# Changing a minibinder against a bacterial DUF6984 protein

The target is a DUF6984 domain-containing protein from bacteria.

Target sequence: MEFNKRPLTDDEANLLKILLANKKPQYAQLQTYFSDSVITLDDGGMGSFLFFNEKNEEDNLKIIPISEYQFNDKDDVPVLATLYSYSDGRLYELDIWKVDFSPLLTYPNKK

Starting binder: QSRRELAEEIIREAIRGVYDKYAFREFAKEKIEELGASRLLEAVEEALDIIIPIAREYPEDDELEEVVDILRRLASLLQ

Co-folded model of the target and the binder:
């Protein structure tokens, strides 16, 4: 099966950096790794994506939420970004939940 | 609808949300529109007070763990 792979944008890479710097305490020691290639999820433009993984041997590994970052979009709607990995640290998904389902207008700028 | 009745409805929808996260998120959107974030947050906190002790009794139950996580994420967004 072929996927429409693309590189991370600069905004996505910055959001990923924020998430990786702020992993939950129970995952602070988890070593993460990921592909530069991602696949956009069809979520109505909120901005969720999967990290591309060529290994589809069925891992018995759990998918776990290792980091969360909340911000308000430019329209003041709350947004929660959640970074998921497999239990071995291979990144799986960056999920964006904007509570009104409208498209994401801006990415956070870490200060 | 009492806060307890709403909390029980939220738990049922979060259980369904383990298998369909967008259905749960749409339910949450509708409740925010109906009740406002503060009122919904109170019910979500009561839902967590109900479900967390149950999840602790069954720590190997991945579904219960995910229900707790779904509710915690919603609580975070409502604050």
């Amino acid at each position: 099966m072929e996927f429409n792979k693309r590189p991370l944008t600069d905004d996505e890479a910055n959001l990923l950096k924020i998430l990786l710097a702020n992993k939950k305490p129970q995952y602070a020691q988890l070593q993460t790794y990921f592909s530069d290639s991602v696949i956009t999820l069809d979520d109505g433009g909120m901005g969720s994506f999967l990290f591309f993984n060529e290994k589809n041997e069925e891992d018995n590994l759990k998918i776990i939420p290792i980091s969360e970052y909340q911000f308000n979009d430019k329209d003041d709607v709350p947004v929660l970004a959640t970074l998921y990995s497999y239990s071995d640290g291979r990144l799986y998904e960056l999920d964006i939940w904007k509570v009104d389902f409208s498209p994401l207008l801006t990415y956070p700028n870490k200060k | 609808q009492s806060r307890r009745e709403l909390a029980e409805e939220i738990i049922r929808e979060a259980i369904r949300g383990v298998y369909d996260k967008y259905a749960f998120r749409e339910f949450a959107k509708e409740k925010i529109e109906e009740l406002g974030a503060s009122r919904l947050l109170e019910a979500v906190e009561e839902a967590l007070d109900i479900i967390i002790p149950i999840a602790r009794e069954y720590p190997e139950d991945d579904e219960l763990e995910e229900v707790v996580d779904i509710l915690r994420r919603l609580a975070s967004l409502l604050q």

Every structure and binding effect described here is a computed prediction, and none has been measured.

## R25→I

Q: Binder R25, on helix 2, forms a salt bridge with target D95 and rests against target W97 and F101. How does isoleucine fare there?

A: The variant ranks far lower than the starting design, which remains the incumbent. No reliable binding pose emerges. Isoleucine is shorter and uncharged, so losing the pairing with D95 is a likely cause.

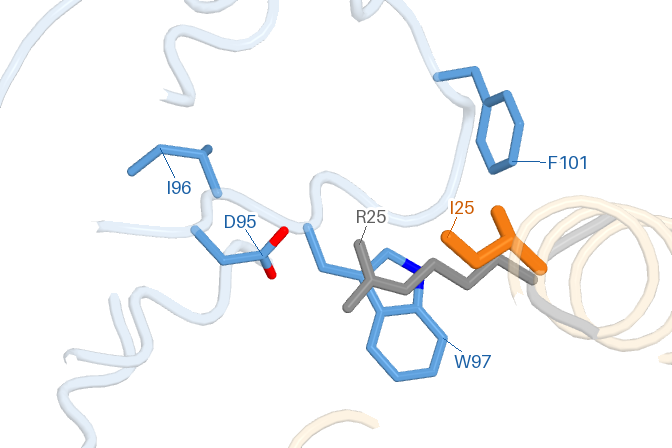
R25→I laid onto the earlier pose, with the old side chain gray, the new one orange, and target D95, I96, W97 and F101 blue. The close-ups each come from a single predicted structure, whose polar contacts are dashed; only those that persist from model to model count as bonds in the text.

## F24→Y/R25→S

Q: Binder F24 touches target W97, while binder R25 engages target D95, W97 and F101. What follows when they become tyrosine and serine?

A: The modelled interface deteriorates sharply, leaving the binder's placement uncertain. Serine offers neither the reach nor the charge of arginine, which may be explanation enough, though the tyrosine's effect cannot be separated.

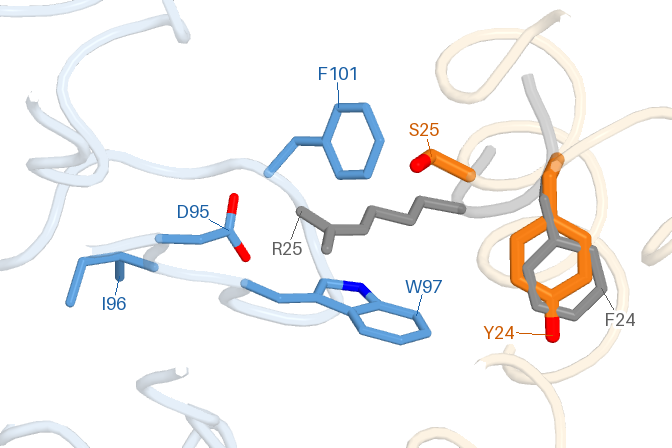
F24→Y/R25→S overlaid on the earlier pose, beside target D95, W97 and F101.

## R25→W/D62→Q

Q: Binder R25 pairs with target D95, and binder D62, on helix 4, pairs with target K62. How do tryptophan and glutamine compare?

A: They are far inferior by the score, and no dependable complex is predicted. Both salt bridges lose their charged binder partner, and a large aromatic ring apparently does not compensate.

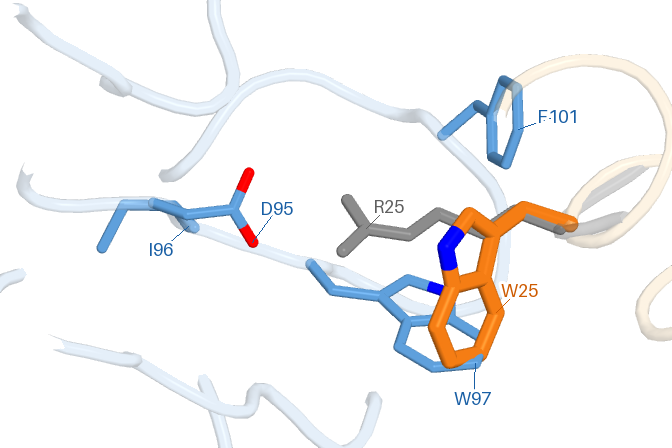
R25→W placed on the earlier pose, with target D95, W97 and F101.

## K21→F

Q: Binder K21, on helix 2, makes salt bridges with target E93 and D95. What does phenylalanine do here?

A: This variant ranks far lower and has no trustworthy pose. A nonpolar ring cannot balance neighboring carboxylates, which suggests that this acidic part of the target needs a positive partner.

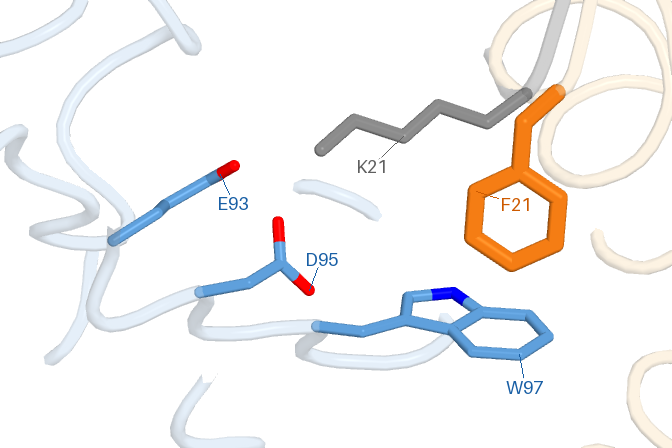
K21→F near target E93, D95 and W97.

## D62→E/V67→I

Q: On helix 4, binder D62 pairs with target K62, while binder V67 has no lasting target contact. What if each grows by one carbon?

A: The ranking is essentially unchanged, so the incumbent stays. Binder E62 keeps the salt bridge and also lies against K62, while I67 makes no steady contact. Elsewhere, binder F24 loses touch with target W97. Either acid seems able to serve at position 62.

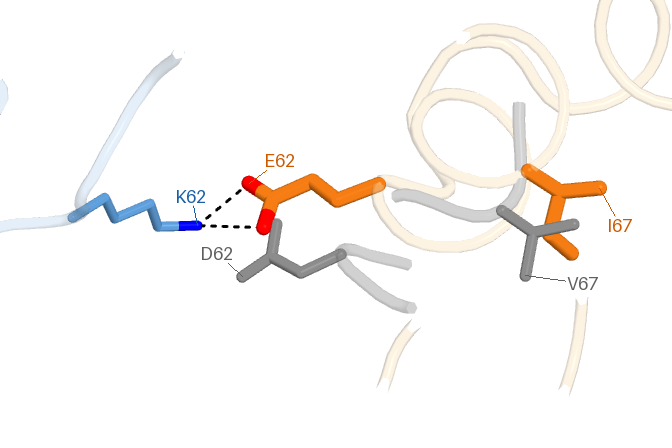
D62→E/V67→I with target K62.

## F24→V

Q: The ring of binder F24, on helix 2, leans on target W97. How does valine compare?

A: Valine is inferior by the score. It has no persistent target contact, probably because it is too short to reach W97. New contacts from binder K29 to target F101 and binder L77 to target Q70 apparently do not make up the loss.

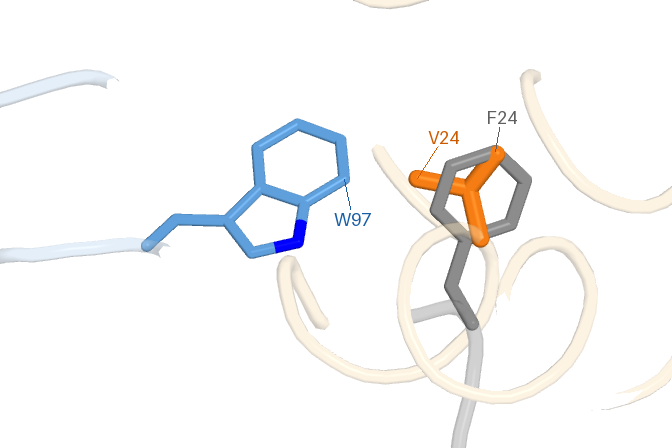
F24→V beside target W97.

## R25→A/E65→F/D69→E

Q: Binder R25 engages target D95, W97 and F101, whereas binder E65 and D69, on helix 4, only graze target K62 and P65, respectively. What comes of changing all three?

A: The modelled interface deteriorates greatly, with no credible placement. Cutting arginine back to alanine is the leading suspect, given the earlier results at position 25, but the other changes may contribute.

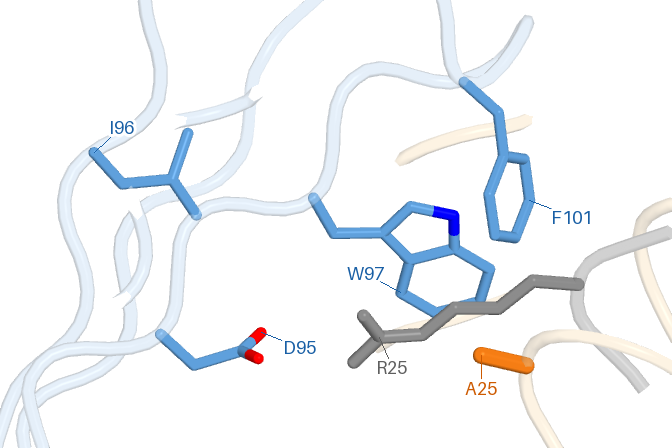
R25→A with target D95, W97 and F101.

## R73→Q

Q: Binder R73, on helix 4, lies against target P65 and L80 and forms a salt bridge with target E68. What happens with neutral glutamine?

A: The variant ranks higher and becomes the incumbent. Binder Q73 hydrogen-bonds to E68, keeps the L80 contact and meets target W97 in place of P65. A shorter, uncharged side chain may sit more comfortably beside these nonpolar residues while still finding a polar partner.

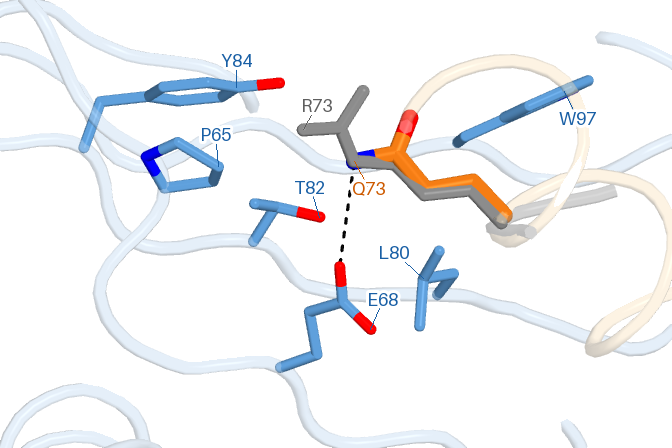
R73→Q among target P65, E68, L80, Y84 and W97.

## E26→K/D69→E

Q: Binder E26, on helix 2, just brushes target F101, as binder D69 does target P65. What results from reversing the first charge and lengthening the second side chain?

A: The modelled interface improves, and both changes join Q73 in the incumbent. Binder K26 rests on F101. Binder E69 contacts P65 and forms a salt bridge with target K24, although it approaches the like charge of target E68. Extra reach may help at both sites, but neither change is isolated.

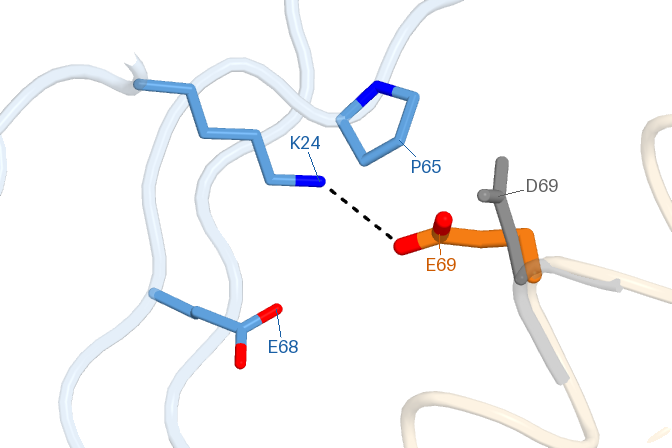
D69→E with target K24, P65 and E68.

## R25→V/K29→Y/L77→W

Q: Binder R25 pairs with target D95, and binder K29 touches target D100. On helix 4, binder L77 nestles among target P78, V79, L80, W97 and V99. How do valine, tyrosine and tryptophan fare?

A: Together they rank far lower, and the binder cannot be placed reliably. The charge at position 25 is gone, and tryptophan may be too bulky for the leucine's site. The share of each change is unknown.

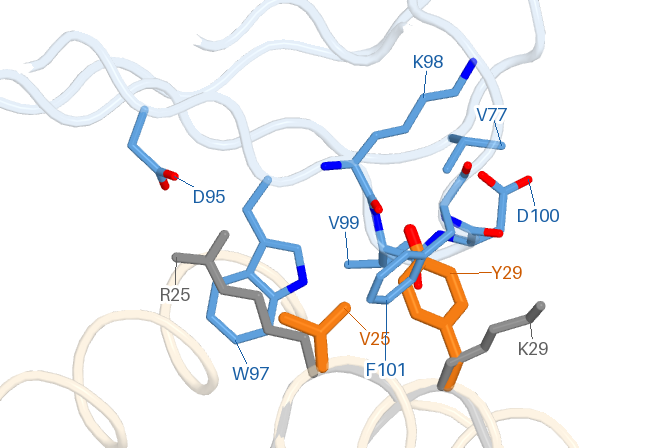
R25→V/K29→Y laid onto the earlier pose, near target D95, W97, D100 and F101.

## A28→E

Q: Binder A28, on helix 2, makes only glancing contact with target W97. What is the effect of glutamate?

A: The result is far inferior by the score, with no convincing pose. Glutamate plausibly forces bulk and charge into a tight space by the tryptophan ring. A residue with little contact may still need to be small.

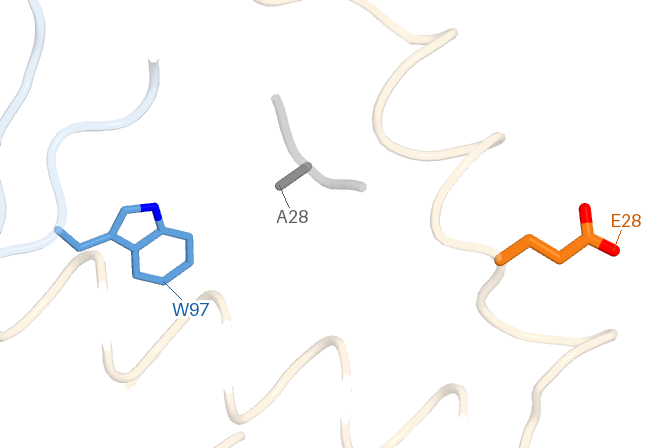
A28→E overlaid on the earlier pose, next to target W97.

## R25→V/L77→S

Q: Binder R25 reaches target D95, W97 and F101, and binder L77 covers the nonpolar patch around target L80 and V99. What do valine and serine do in their places?

A: The variant falls far below the incumbent, and its binding geometry is unresolved. It gives up both a positive charge and a hydrophobic side chain, and either loss could be responsible.

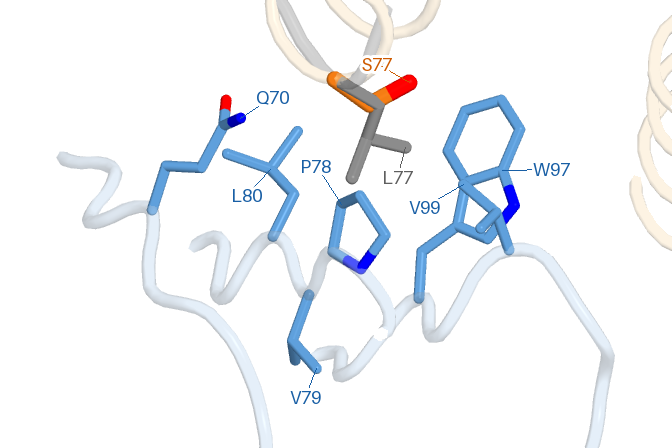
L77→S on the earlier pose, with target P78, V79, L80, W97 and V99.

## E65→D

Q: In the incumbent, binder E65 forms a salt bridge with target K62. Does shortening it to aspartate matter?

A: The two designs rank about level, and the change is not kept. Binder D65 has no steady target contact, while binder Y22 gains one with target D43. This salt bridge seems to contribute little, unless the new contact offsets its loss.

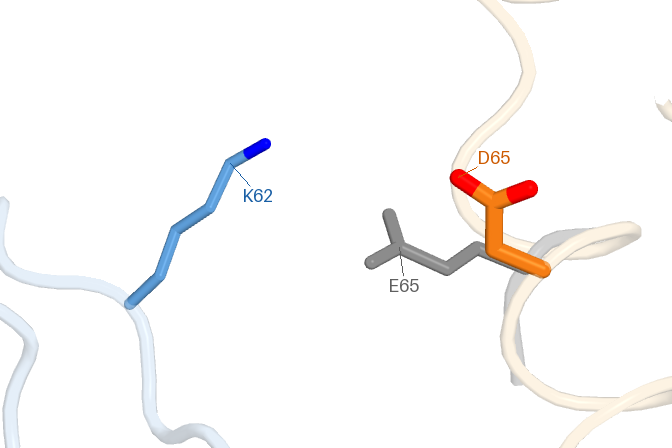
E65→D and target K62.

## R25→K/L77→D

Q: Binder R25 pairs with target D95, while binder L77 sits among target P78, V79, L80, W97 and V99. How do lysine and aspartate compare?

A: The modelled interface deteriorates severely, and no pose is well supported. Lysine preserves the positive charge, so suspicion falls mainly on aspartate, whose carboxylate would be costly to bury against a nonpolar surface.

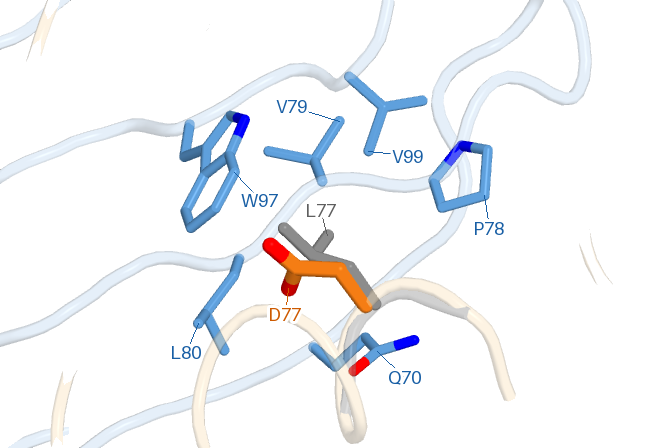
L77→D laid onto the earlier pose, among target P78, V79, L80, W97 and V99.

## R25→K/I32→L/S76→I

Q: Binder R25 engages target D95, W97 and F101, binder I32 on helix 2 skims target V99, and binder S76 on helix 4 hydrogen-bonds to target Q70. What do lysine, leucine and isoleucine bring?

A: This variant is superior by the score, and all three changes enter the incumbent. Binder K25 retains the arginine's contacts, which further implicates aspartate in the previous variant. Binder L32 settles against V99, and I76 trades a side-chain hydrogen bond for packing on Q70 while keeping the backbone bond. Binder Y22, K29 and I70 gain contacts with target D43, F101 and W97, respectively. Broader packing probably explains the gain, though no single change can be credited.

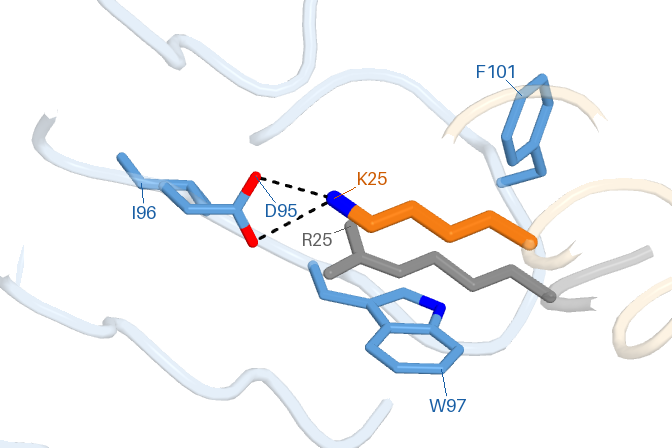
R25→K beside target D95, W97 and F101.

## L74→W

Q: Binder L74, on helix 4, lies against target W97. What happens when it too becomes tryptophan?

A: The score hardly moves, and the incumbent keeps leucine. Binder W74 contacts the same target residue, so the larger ring appears to fit without adding anything useful.

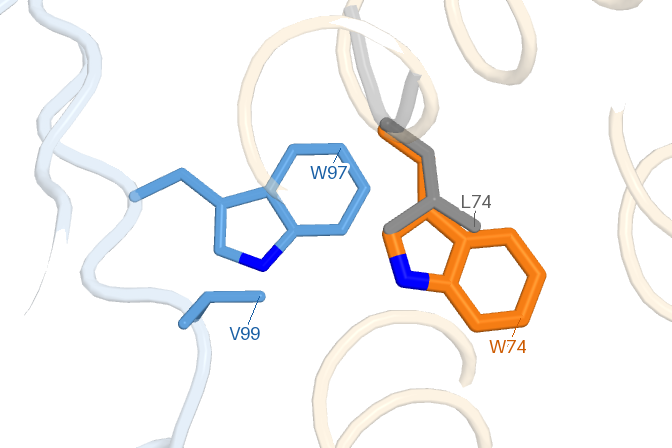
L74→W near target W97 and V99.

## L77→V

Q: Binder L77 touches target P78, V79, L80, W97 and V99. How does a smaller hydrophobic residue fare?

A: Valine ranks lower. It holds on to L80, W97 and V99 but loses P78 and V79. Meanwhile, binder K21 exchanges its salt bridge with target E93 for a hydrogen bond to target Y84 and contact with W97, and binder K25 hydrogen-bonds to the backbone of target I96. Leucine's extra length probably fills the patch more completely.

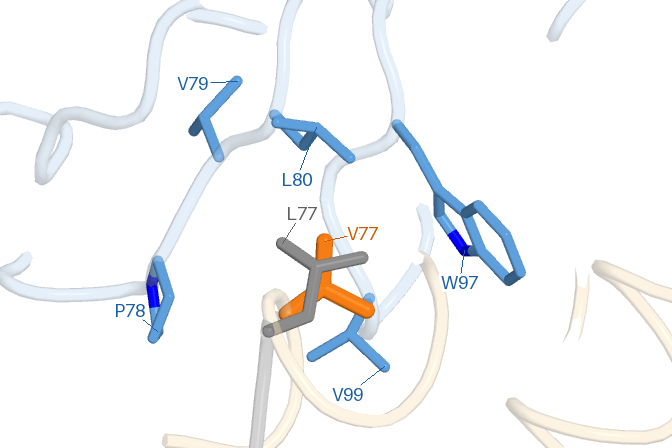
L77→V with target P78, V79, L80, W97 and V99.

## Y22→N/K25→V/K26→R

Q: On helix 2, binder Y22 touches target D43, binder K25 engages target D95, W97 and F101, and binder K26 rests on F101. What follows from changing them together?

A: The variant is far inferior by the score. All three new residues touch F101, and binder V25 still meets W97, but the D43 contact and position 25's salt bridge disappear. Binder K21 also loses its pairing with target E93 while gaining contact with W97. Packing alone seems unable to replace the charge at position 25, although the accompanying changes may share the blame.

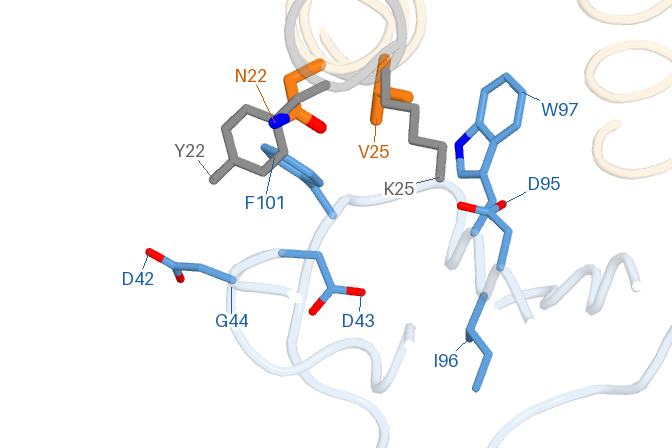
Y22→N/K25→V near target D43, D95, W97 and F101.

## E69→V

Q: Binder E69 pairs with target K24, touches target P65 and sits near the negative charge of target E68. What does valine do?

A: It ranks roughly even with the incumbent, which is retained. Binder V69 keeps only the P65 contact. Losing an attraction and relieving a repulsion may approximately cancel.

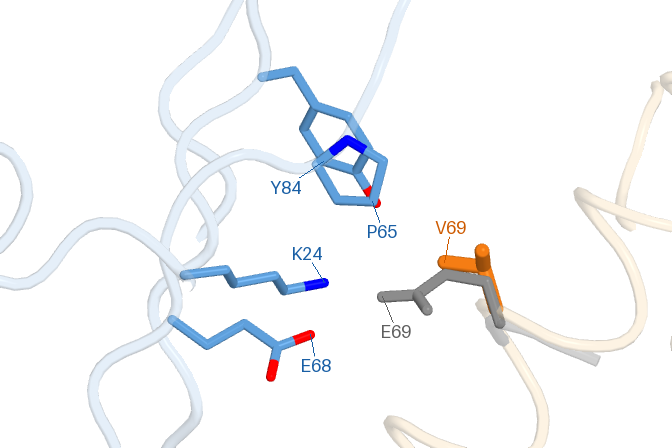
E69→V with target K24, P65, E68 and Y84.

## The final design and what the target wants

The best design overall carries R25→K/E26→K/I32→L/D69→E/R73→Q/S76→I. It ranks far higher than the start, and its interface is predicted with confidence.

Final binder: QSRRELAEEIIREAIRGVYDKYAFKKFAKEKLEELGASRLLEAVEEALDIIIPIAREYPEDDELEEVVEILRQLAILLQ

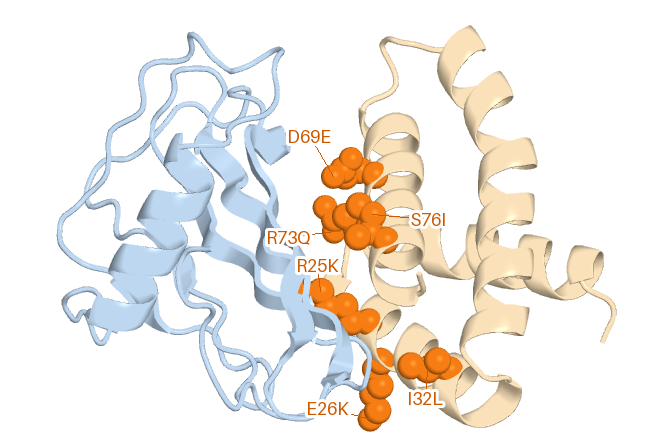
The whole final complex, with the target pale blue, the binder pale orange and side chains that differ from the start as orange spheres.

The predictions favor a binder whose helices 2 and 4 surround target W97. On helix 2, they favor positive charges facing target E93 and D95: lysine at binder position 21, and lysine or arginine at 25. Position 24 does better with phenylalanine than valine, and 28 with alanine than glutamate.

On helix 4, they favor leucine at 77 for the target's hydrophobic patch and neutral glutamine at 73, which hydrogen-bonds to target Y84 in the final model. Binder K26, L32, E69 and I76 are supported only as parts of combined changes. Positions 62, 65, 67, 69 and 74 tolerate some substitution.

For predicted binding, the changes to avoid are removing the positive charge at binder position 21 or 25, shrinking 24 or 77, and putting an acid at 28. Polar or very bulky residues at 77 also look unfavorable, though they appear only alongside other changes.